Student: The target is PTS sugar transporter subunit IIB from Secundilactobacillus: MDIRLARIGSRLLPKQVASGWVKVTMPNRILIVSNRVVKDHLYQTLMLQSVPSGIEANVMTVKKMLAVYQDPRFDTFKPLLLTETAKDMAKLVKAALI

The starting antibody Fv, numbered sequentially along its heavy (HC) and light (LC) chains, is: VH: QVQLKESGPGLVAPSQSLSITCTVSGFSLTKYVVHWVRQPPGKGLEWLGIIWRKGNAVYDSALMSRLSISKDNSKSQVFLKMNSLQSTDTAMYYCASPDPRKGIGMDYWGQGTLVTVSA VL: DVLMTQTPLSLPVSLGDQASISCRSSQILQYPDGIYYVEWYLQKPGQSPKLLIYKASNRASGVPDRFSGSGSGTDFTLKISGVEAEDLGVYYCFQDVYSPYTFGGGTQLEIK

Structure prediction before any mutation:
């Protein structure tokens, strides 16, 4: 997996920044990692409607992201990676360095 | 010509430890992941765990307190260790691996090694 | 943990019949690319398991066209059109979406 950008923000995918990030980092996917948002299906649906055309997006738990990162099945992913908190990002960064 | 082969002790006494080695050929453990699966006689398949390319492992929830998976990339070997054996640990033990180029399920399986836990 | 419930436990068929095996999961098995990661394995007597179907519906290399997989969400089906004697054995569904990964309980296909 080739992470194009990793970002922490309480709003996850701010509309004005999303298009700029995609243009600069050229990801093929947006991965939204939040245990809270996975359980909030309405917010998840609304947020995914804001994803730029031609980019796939997924919402997943921290545990699931740790498994996906290690799995060769997903080596072709070039994601923009978003978390709500520094604590969640730190868990992902620590696992990716191993 | 991918191959996996399990090598284990055959017969083990209760309360002792089990050690099984999976020797792989035709691929690198730096690129392939390895699963461990067991099958008690006359029963279904049970997933035990996986070791990722970087050497960290994930285990079945019920067995994680007594189960350890590790590897030696240079020797092309994956190791399964299980402590505090009981008769219910009697099973055929398999190692298996997906082909990462296909992004699919466990394509390659060893022949299995039978471990019997008996006094 | 994800529970994979397989039905039936035993499936007697005549040669040439269609067989249908069901696998139901306790959680939706779709992620992260929108794909259902459900696999079907056949274990013939005295042999190691062999992959038949991956990603719910794709046949593995060398698997005959009479095997087909389908399903979405929590419900998955393996169908065998025109059962042959070499198809005898135990069929397992498997999920590798949520760790710990889990097999179904198995379905024994028998010629009656």
């Amino acid at each position: 997996m080739d992470i194009r950008l990793a970002r922490i923000g309480s709003r996850l995918l701010p509309k004005q920044v999303a298009s700029g990030w995609v243009k600069v980092t050229m990801p093929n996917r947006i991965l939204i990692v939040s245990n809270r948002v996975v359980k909030d299906h309405l917010y998840q649906t609304l947020m995914l409607q804001s994803v730029p055309s031609g980019i796939e997006a997924n919402v997943m738990t921290v545990k699931k992201m740790l498994a996906v990162y290690q799995d060769p099945r997903f080596d072709t992913f070039k994601p923009l990676l978003l978390t709500e908190t520094a604590k969640d990002m730190a868990k992902l960064v620590k696992a990716a360095l191993i | 010509q991918v191959q996996l082969k399990e090598s284990g002790p055959g017969l083990v006494a209760p309360s002792q430890s089990l050690s099984i080695t999976c020797t792989v050929s035709g691929f690198s453990l730096t690129k392939y992941v390895v699963h461990w699966v067991r099958q008690p006689p006359g029963k279904g398949l049970e997933w035990l765990g996986i070791i990722w390319r970087k050497g960290n492992a994930v285990y079945d929830s019920a067995l994680m307190s007594r189960l350890s998976i590790s590897k030696d990339n240079s020797k092309s070997q994956v190791f399964l260790k299980m402590n505090s054996l009981q008769s219910t640990d009697t099973a055929m033990y398999y190692c298996a691996s997906p082909d990462p180029r296909k992004g699919i399920g466990m394509d390659y399986w060893g022949q299995g090694t039978l471990v019997t836990v008996s006094a | 943990d994800v529970l994979m419930t397989q039905t039936p436990l035993s499936l007697p068929v005549s040669l040439g019949d269609q067989a249908s095996i069901s696998c139901r999961s306790s959680q939706i098995l779709q992620y992260p690319d929108g794909i259902y990661y459900v696999e079907w394995y056949l274990q013939k007597p005295g042999q190691s398991p062999k992959l038949l179907i991956y990603k719910a519906s794709n046949r593995a290399s060398g698997v005959p066209d009479r095997f087909s997989g389908s399903g979405s969400g929590t419900d998955f089906t393996l169908k065998i059109s025109g059962v042959e004697a070499e198809d005898l054995g135990v069929y397992y569904c498997f999920q590798d979406v949520y760790s710990p990964y889990t097999f179904g309980g198995g379905t024994q296909l028998e010629i009656k």

Tutor: Every structure and binding outcome here is a prediction from modeling, not a measurement.

Student: In the first round, does binding survive HC I104→T/LC P32→R intact?

Tutor: No, it is predicted to weaken. HC I104 only grazes target R73, while LC P32 rests against target F74 and hydrogen-bonds through its backbone to target N58. The variant cannot be placed reliably. A long, charged arginine may suit that partly hydrophobic spot poorly, though either change could be responsible.

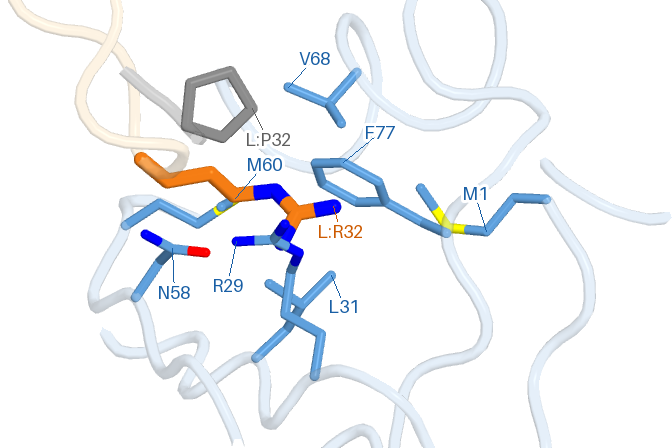
LC P32→R is overlaid on the parent's pose near target N58, M60 and F77, with the old side chain gray, the new orange and target residues blue. Each close-up shows one of several predicted models, with close polar atoms joined by dashes; the description keeps to bonds found in a majority of the models.

Student: Should HC N56→D/LC P32→R bind worse than the parent sequence?

Tutor: Yes, the prediction is worse, so the starting design stays. HC N56 lies against target Q70 and hydrogen-bonds to it; aspartate adds charge and removes the side chain's hydrogen-bond donor. No dependable pose emerges. Both losses share LC R32, which makes it a suspect without isolating it.

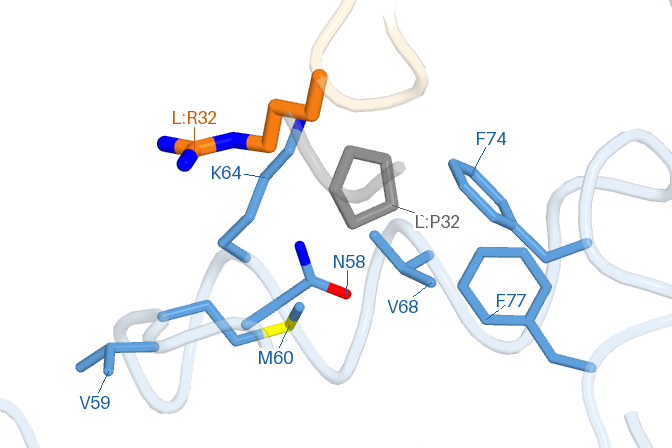
LC P32→R is shown among target N58, M60, V68 and F74.

Student: Assume HC K31→R/LC D96→N is introduced. Is binding predicted to drop?

Tutor: No, it is predicted to rise sharply, and this becomes the parent sequence. Neither residue at HC 31 touches the target consistently. LC N96, in CDR-L3, keeps the backbone hydrogen bond to target R73 but, being neutral, gives up the salt bridge.

Elsewhere, HC G103 gains a backbone-to-backbone hydrogen bond with target R73, and LC Y31 meets target V68, while LC P32 and LC D33 lose their packing against target F74 and F77, respectively. The loops may settle more favorably overall, but neither change can take sole credit.

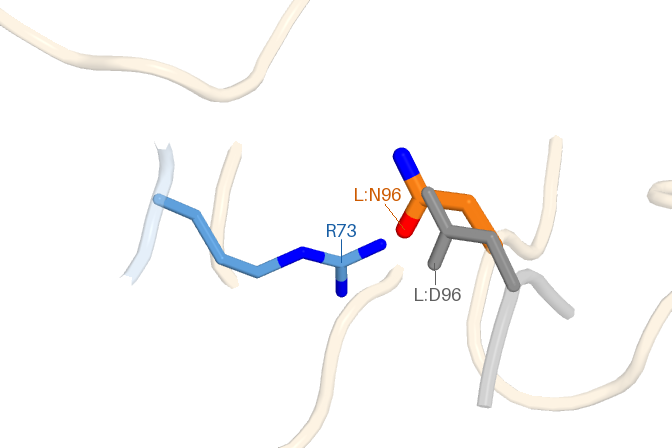
LC D96→N is shown beside target R73.

Student: Does HC W52→N/HC G103→E give better affinity than the parent sequence has?

Tutor: No, predicted affinity is much poorer. HC W52, in CDR-H2, spreads its rings across target Q70, D71 and P72, a surface asparagine is too small to cover. Glutamate at HC 103 might also crowd the backbone contact with target R73. Both ideas are inferences, since the variant's placement is uncertain.

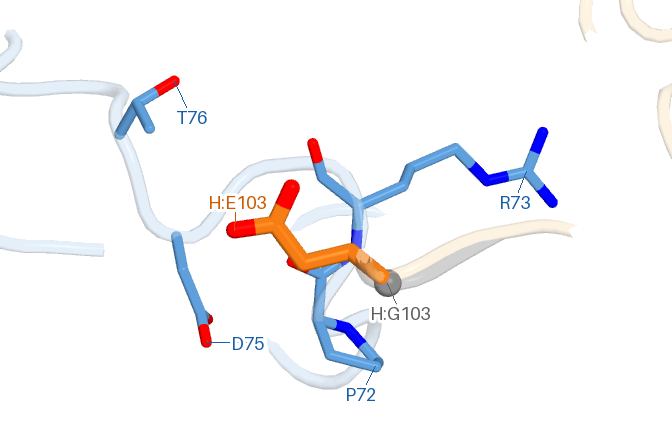
HC G103→E is superimposed on the parent's pose near target P72, R73 and D75.

Student: Does HC K54→W/HC K102→W reduce affinity?

Tutor: Yes, it greatly reduces computed affinity. HC K54 hydrogen-bonds to the backbone of target A96, and HC K102 just brushes target R73. Replacing two flexible, charged lysines with rigid rings could cost that bond and crowd the interface edge, but there is no trustworthy pose to check.

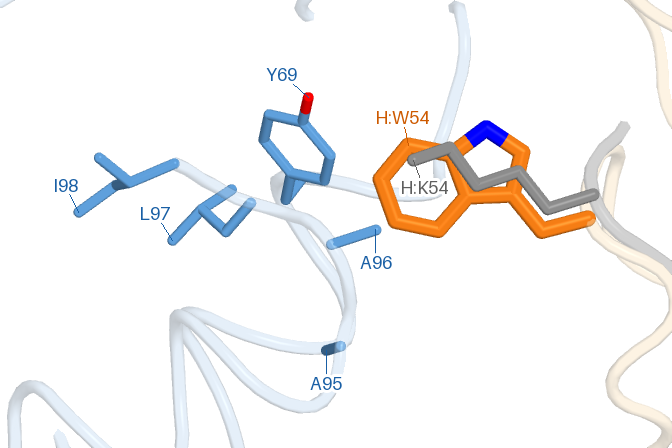
HC K54→W appears with target Y69, A96 and I98.

Student: Would HC W52→L/LC Y98→L hurt how the binder sticks?

Tutor: Yes, it is predicted to hurt badly, leaving no clear binding arrangement. LC Y98 makes only glancing contact with target K64, whereas HC W52 covers target Q70 through P72. Leucine is hydrophobic but lacks tryptophan's broad, flat face, so lost coverage there is a plausible cause.

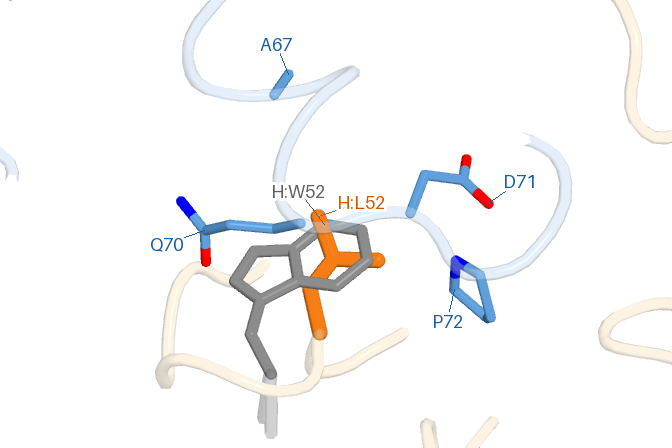
HC W52→L is shown against target Q70, D71 and P72.

Student: Does binding come through HC I104→T/LC N96→Y intact?

Tutor: No, modeled binding weakens greatly. In the parent sequence both residues engage target R73, HC I104 by packing and LC N96 through its backbone. Threonine offers less nonpolar surface and tyrosine needs much more room, so the pair may spoil the fit around that arginine. The new contacts remain unresolved.

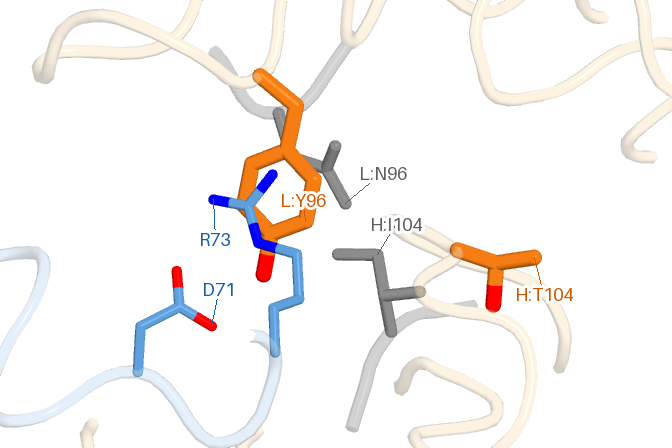
LC N96→Y and HC I104→T are shown with target D71 and R73.

Student: In deciding what to keep, should we expect HC W52→K/LC P32→A to bind worse than the parent sequence?

Tutor: Yes, it is expected to bind far worse, and it finds no convincing pose. Lysine probably cannot reproduce the ring packing of HC W52 on target Q70 through P72. LC P32 now leans on target M60 and K64 while its backbone bonds to target N58; alanine would offer less surface and could loosen CDR-L1.

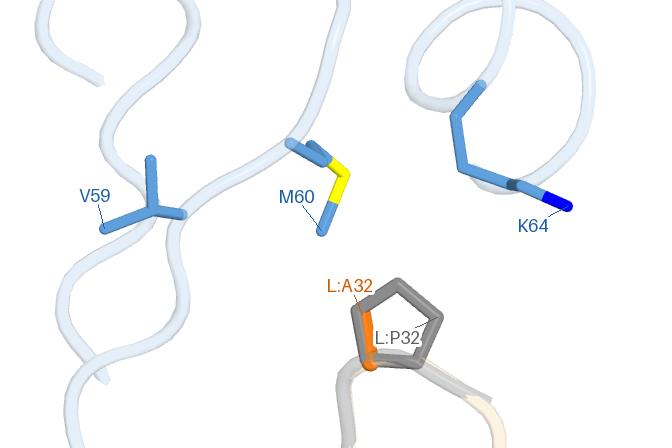
LC P32→A is overlaid on the parent's pose beside target V59, M60 and K64.

Student: Suppose we introduce HC P100→Y/LC Y37→Q. Is binding predicted to drop?

Tutor: Yes, it is predicted to drop steeply. HC 100 goes from skimming target D75 to packing against target P72. LC Y37 lies against target R73 and F74; glutamine keeps only the arginine contact, adding a hydrogen bond to it. LC N96 also gains a bond to target R73, and the LC S99 backbone one to target K63.

However, target R73 loses both its backbone bond with HC G103 and its packing with HC I104. The added polar contacts apparently do not repay what is lost.

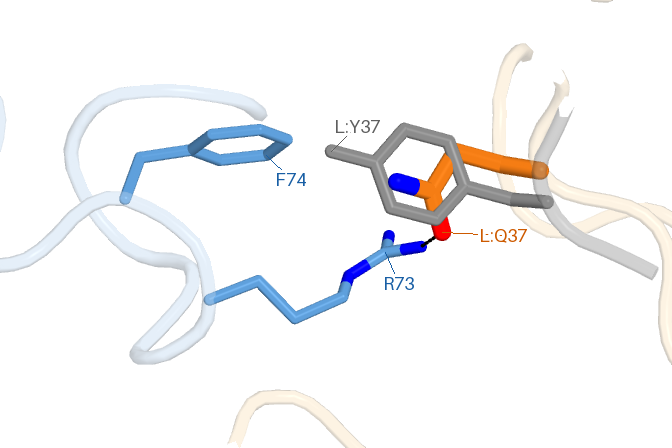
LC Y37→Q appears beside target R73 and F74.

Student: Does HC G103→A/LC N96→D improve on the parent sequence's affinity?

Tutor: No, computed affinity is far poorer. LC D96 restores the salt bridge to target R73, and CDR-L1 gains packing on target V68, R73 and F77. But HC A103 merely rests against target R73 where glycine bonds backbone to backbone, and HC I104 loses its packing there. This turn of CDR-H3 may need glycine's small size or flexibility.

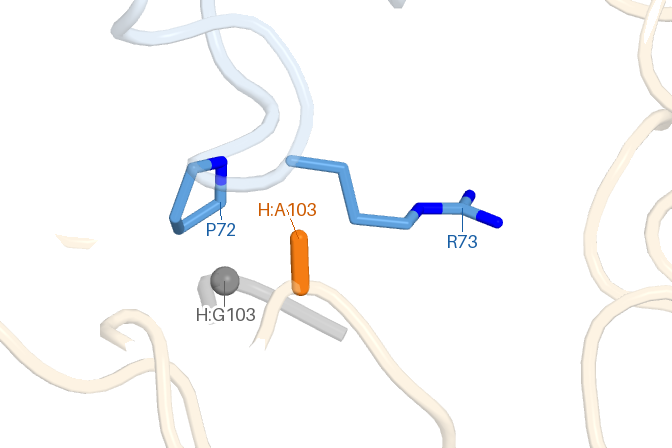
HC G103→A is shown next to target P72 and R73.

Student: Does HC G103→S/LC D33→P lower affinity for the target?

Tutor: Yes, it lowers predicted affinity substantially. HC S103 loses the backbone bond to target R73 and has no lasting contact, although LC N96 gains a bond to that arginine. LC D33 lightly touches target R29, N58, F74 and F77; proline grazes only N58. Neighboring LC P32 loses its bond to target N58 and its packing on target M60, suggesting that consecutive prolines reshape the loop.

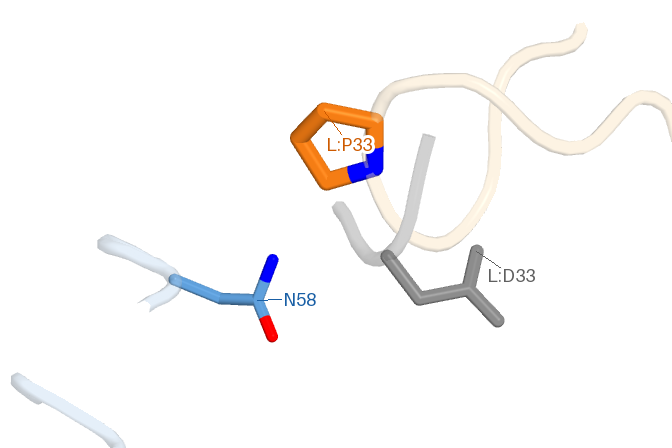
LC D33→P is shown near target N58, with the old binder laid onto the new pose.

Student: Would HC R53→L/LC Y37→L harm the binder's grip?

Tutor: Yes, it is predicted to do considerable harm. HC R53 sits against target P72 and forms a salt bridge with target D75, which leucine cannot make. The other leucine removes the LC Y37 ring from target R73 and F74. Either loss could matter, and the variant has no reliable pose.

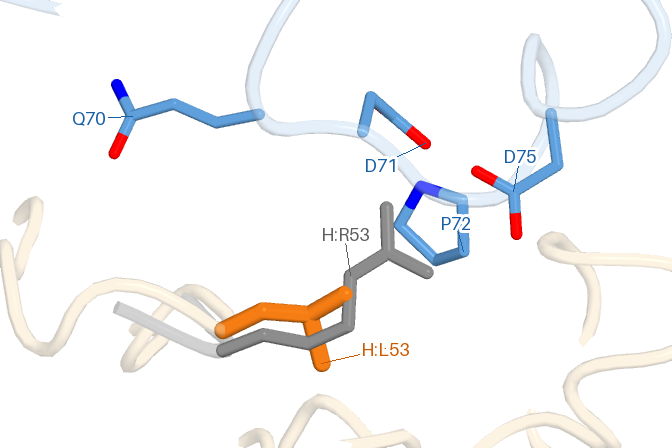
HC R53→L is superimposed on the parent's pose near target P72 and D75.

Student: Does binding survive HC W52→R/LC Y101→N intact?

Tutor: No, it is expected to weaken severely, with no settled placement. LC Y101 only brushes target D71 and R73, so the larger loss may be the HC W52 packing across target Q70 through P72. Every replacement of that tryptophan so far accompanies a large decline, though always alongside another change.

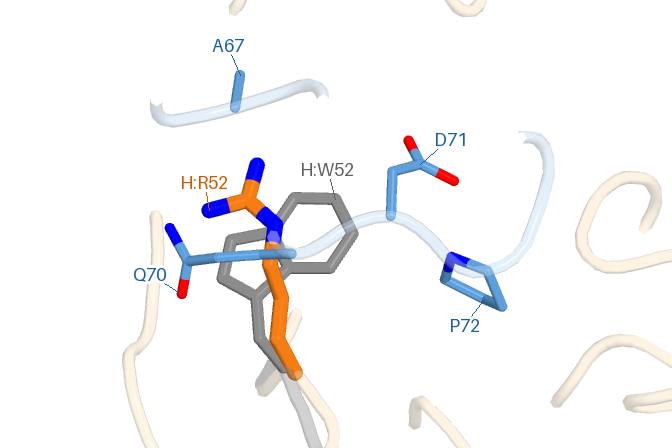
HC W52→R is overlaid on the parent's pose at target Q70, D71 and P72.

Student: Should the LC P32→I/LC N96→D variant bind worse than the parent sequence?

Tutor: No, it is predicted to bind better, and it becomes the parent sequence. LC I32 keeps the backbone bond to target N58 and the contact with M60, and trades target K64 for V68, F74 and F77. A branched hydrocarbon seems well suited to that hydrophobic patch. LC D96 regains the salt bridge to target R73 and retains its backbone bond.

HC G103 loses its bond to target R73, but HC I104, LC Y31 and LC D33 gain packing on target P72, R73 and F74, respectively. Because LC N96→D also appears in a losing pair, the salt bridge alone guarantees nothing, and the two contributions here cannot be separated.

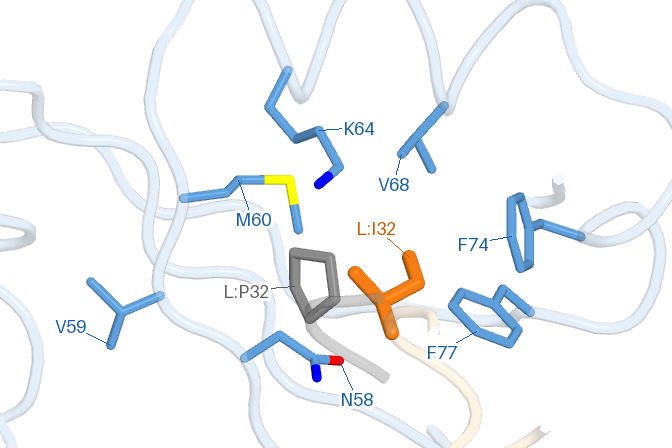
LC P32→I is shown among target N58, M60, V68, F74 and F77.

Student: Assume HC V33→M/LC D33→R is introduced. Is binding predicted to fall?

Tutor: Yes, it is predicted to fall a long way. Compact HC V33 touches target P72, where methionine may be too long. LC D33 lies against target F74 and F77, and arginine would reverse its charge near target R29. Without a credible pose, crowding and repulsion remain guesses.

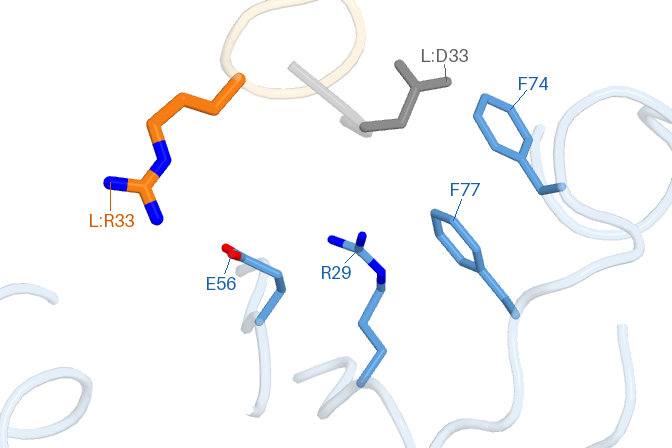
LC D33→R is superimposed on the parent's pose near target R29, F74 and F77.

Student: Does HC R53→H/LC Y37→F give better affinity than the parent sequence has?

Tutor: No, modeled affinity is much poorer, and the binding geometry is uncertain. Histidine is shorter than HC R53 and mostly neutral, so it probably cannot keep the salt bridge to target D75. Phenylalanine retains the ring that LC Y37 sets against target R73, but the missing hydroxyl could also matter.

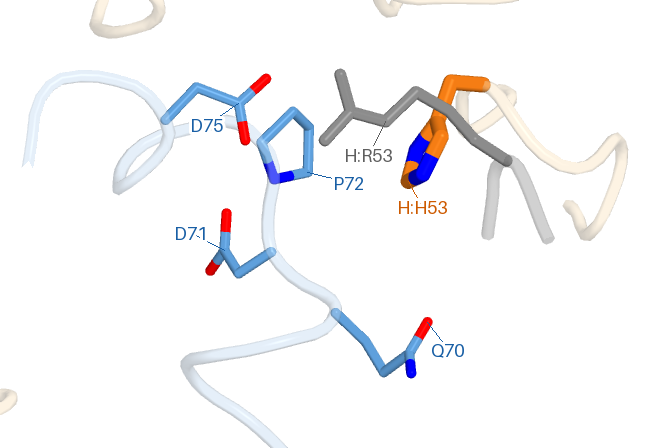
HC R53→H appears with target D71, P72 and D75.

Student: Does LC D33→L/LC D96→Q reduce affinity?

Tutor: Yes, predicted affinity is greatly reduced. Glutamine cannot make the LC D96 salt bridge to target R73, yet neutral asparagine serves in an earlier parent, so extra length may matter more than charge. Leucine at LC 33 looks compatible with target F74 and F77. With no secure pose, the contacts do not fully explain this result.

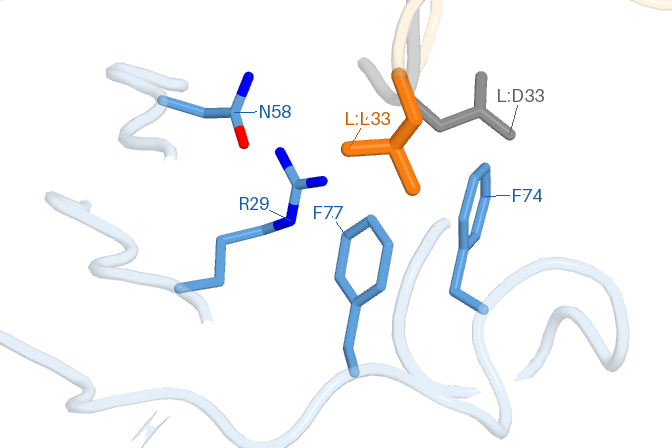
LC D33→L is overlaid on the parent's pose beside target R29, N58, F74 and F77.

Student: Which design comes out best overall?

Tutor: The one carrying HC K31→R/LC P32→I, with LC 96 back to its original aspartate. It is predicted to bind far better than the start, with moderate confidence in its interface. Its sequence is: VH: QVQLKESGPGLVAPSQSLSITCTVSGFSLTRYVVHWVRQPPGKGLEWLGIIWRKGNAVYDSALMSRLSISKDNSKSQVFLKMNSLQSTDTAMYYCASPDPRKGIGMDYWGQGTLVTVSA VL: DVLMTQTPLSLPVSLGDQASISCRSSQILQYIDGIYYVEWYLQKPGQSPKLLIYKASNRASGVPDRFSGSGSGTDFTLKISGVEAEDLGVYYCFQDVYSPYTFGGGTQLEIK

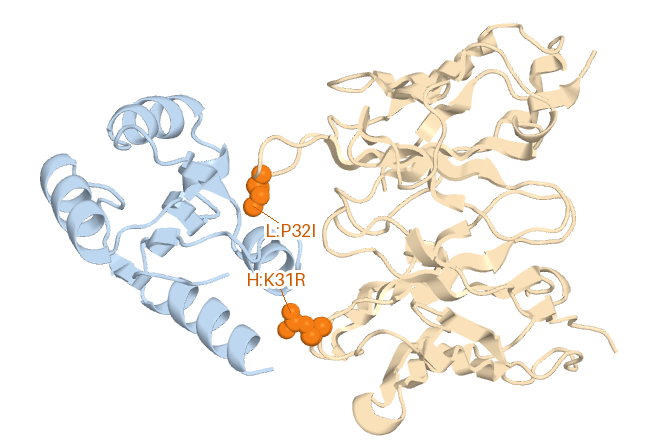
The whole final complex shows the target in pale blue and the binder in pale orange, with side chains that differ from the start as orange spheres.

Student: What does this target want from a binder?

Tutor: The predictions favor a close fit around target Q70 through F77. That means a broad aromatic at HC 52 over target Q70 through P72, a compact valine at HC 33 against target P72, an amide at HC 56 bonding to target Q70, and arginine at HC 53 reaching target D75. Around target R73, they favor isoleucine at HC 104, glycine at HC 103, tyrosines at LC 31 and LC 37, and a short aspartate or asparagine at LC 96.

The best design also sets a branched hydrophobic residue at LC 32 against target M60, V68, F74 and F77, keeping its backbone bond to target N58 and the aspartate at LC 33.

Since the changes come in pairs, individual preferences are inferences. Still, the predictions argue against replacing HC W52, HC R53 or HC G103, putting arginine at LC 32, enlarging LC 96, or trading established packing for extra hydrogen bonds.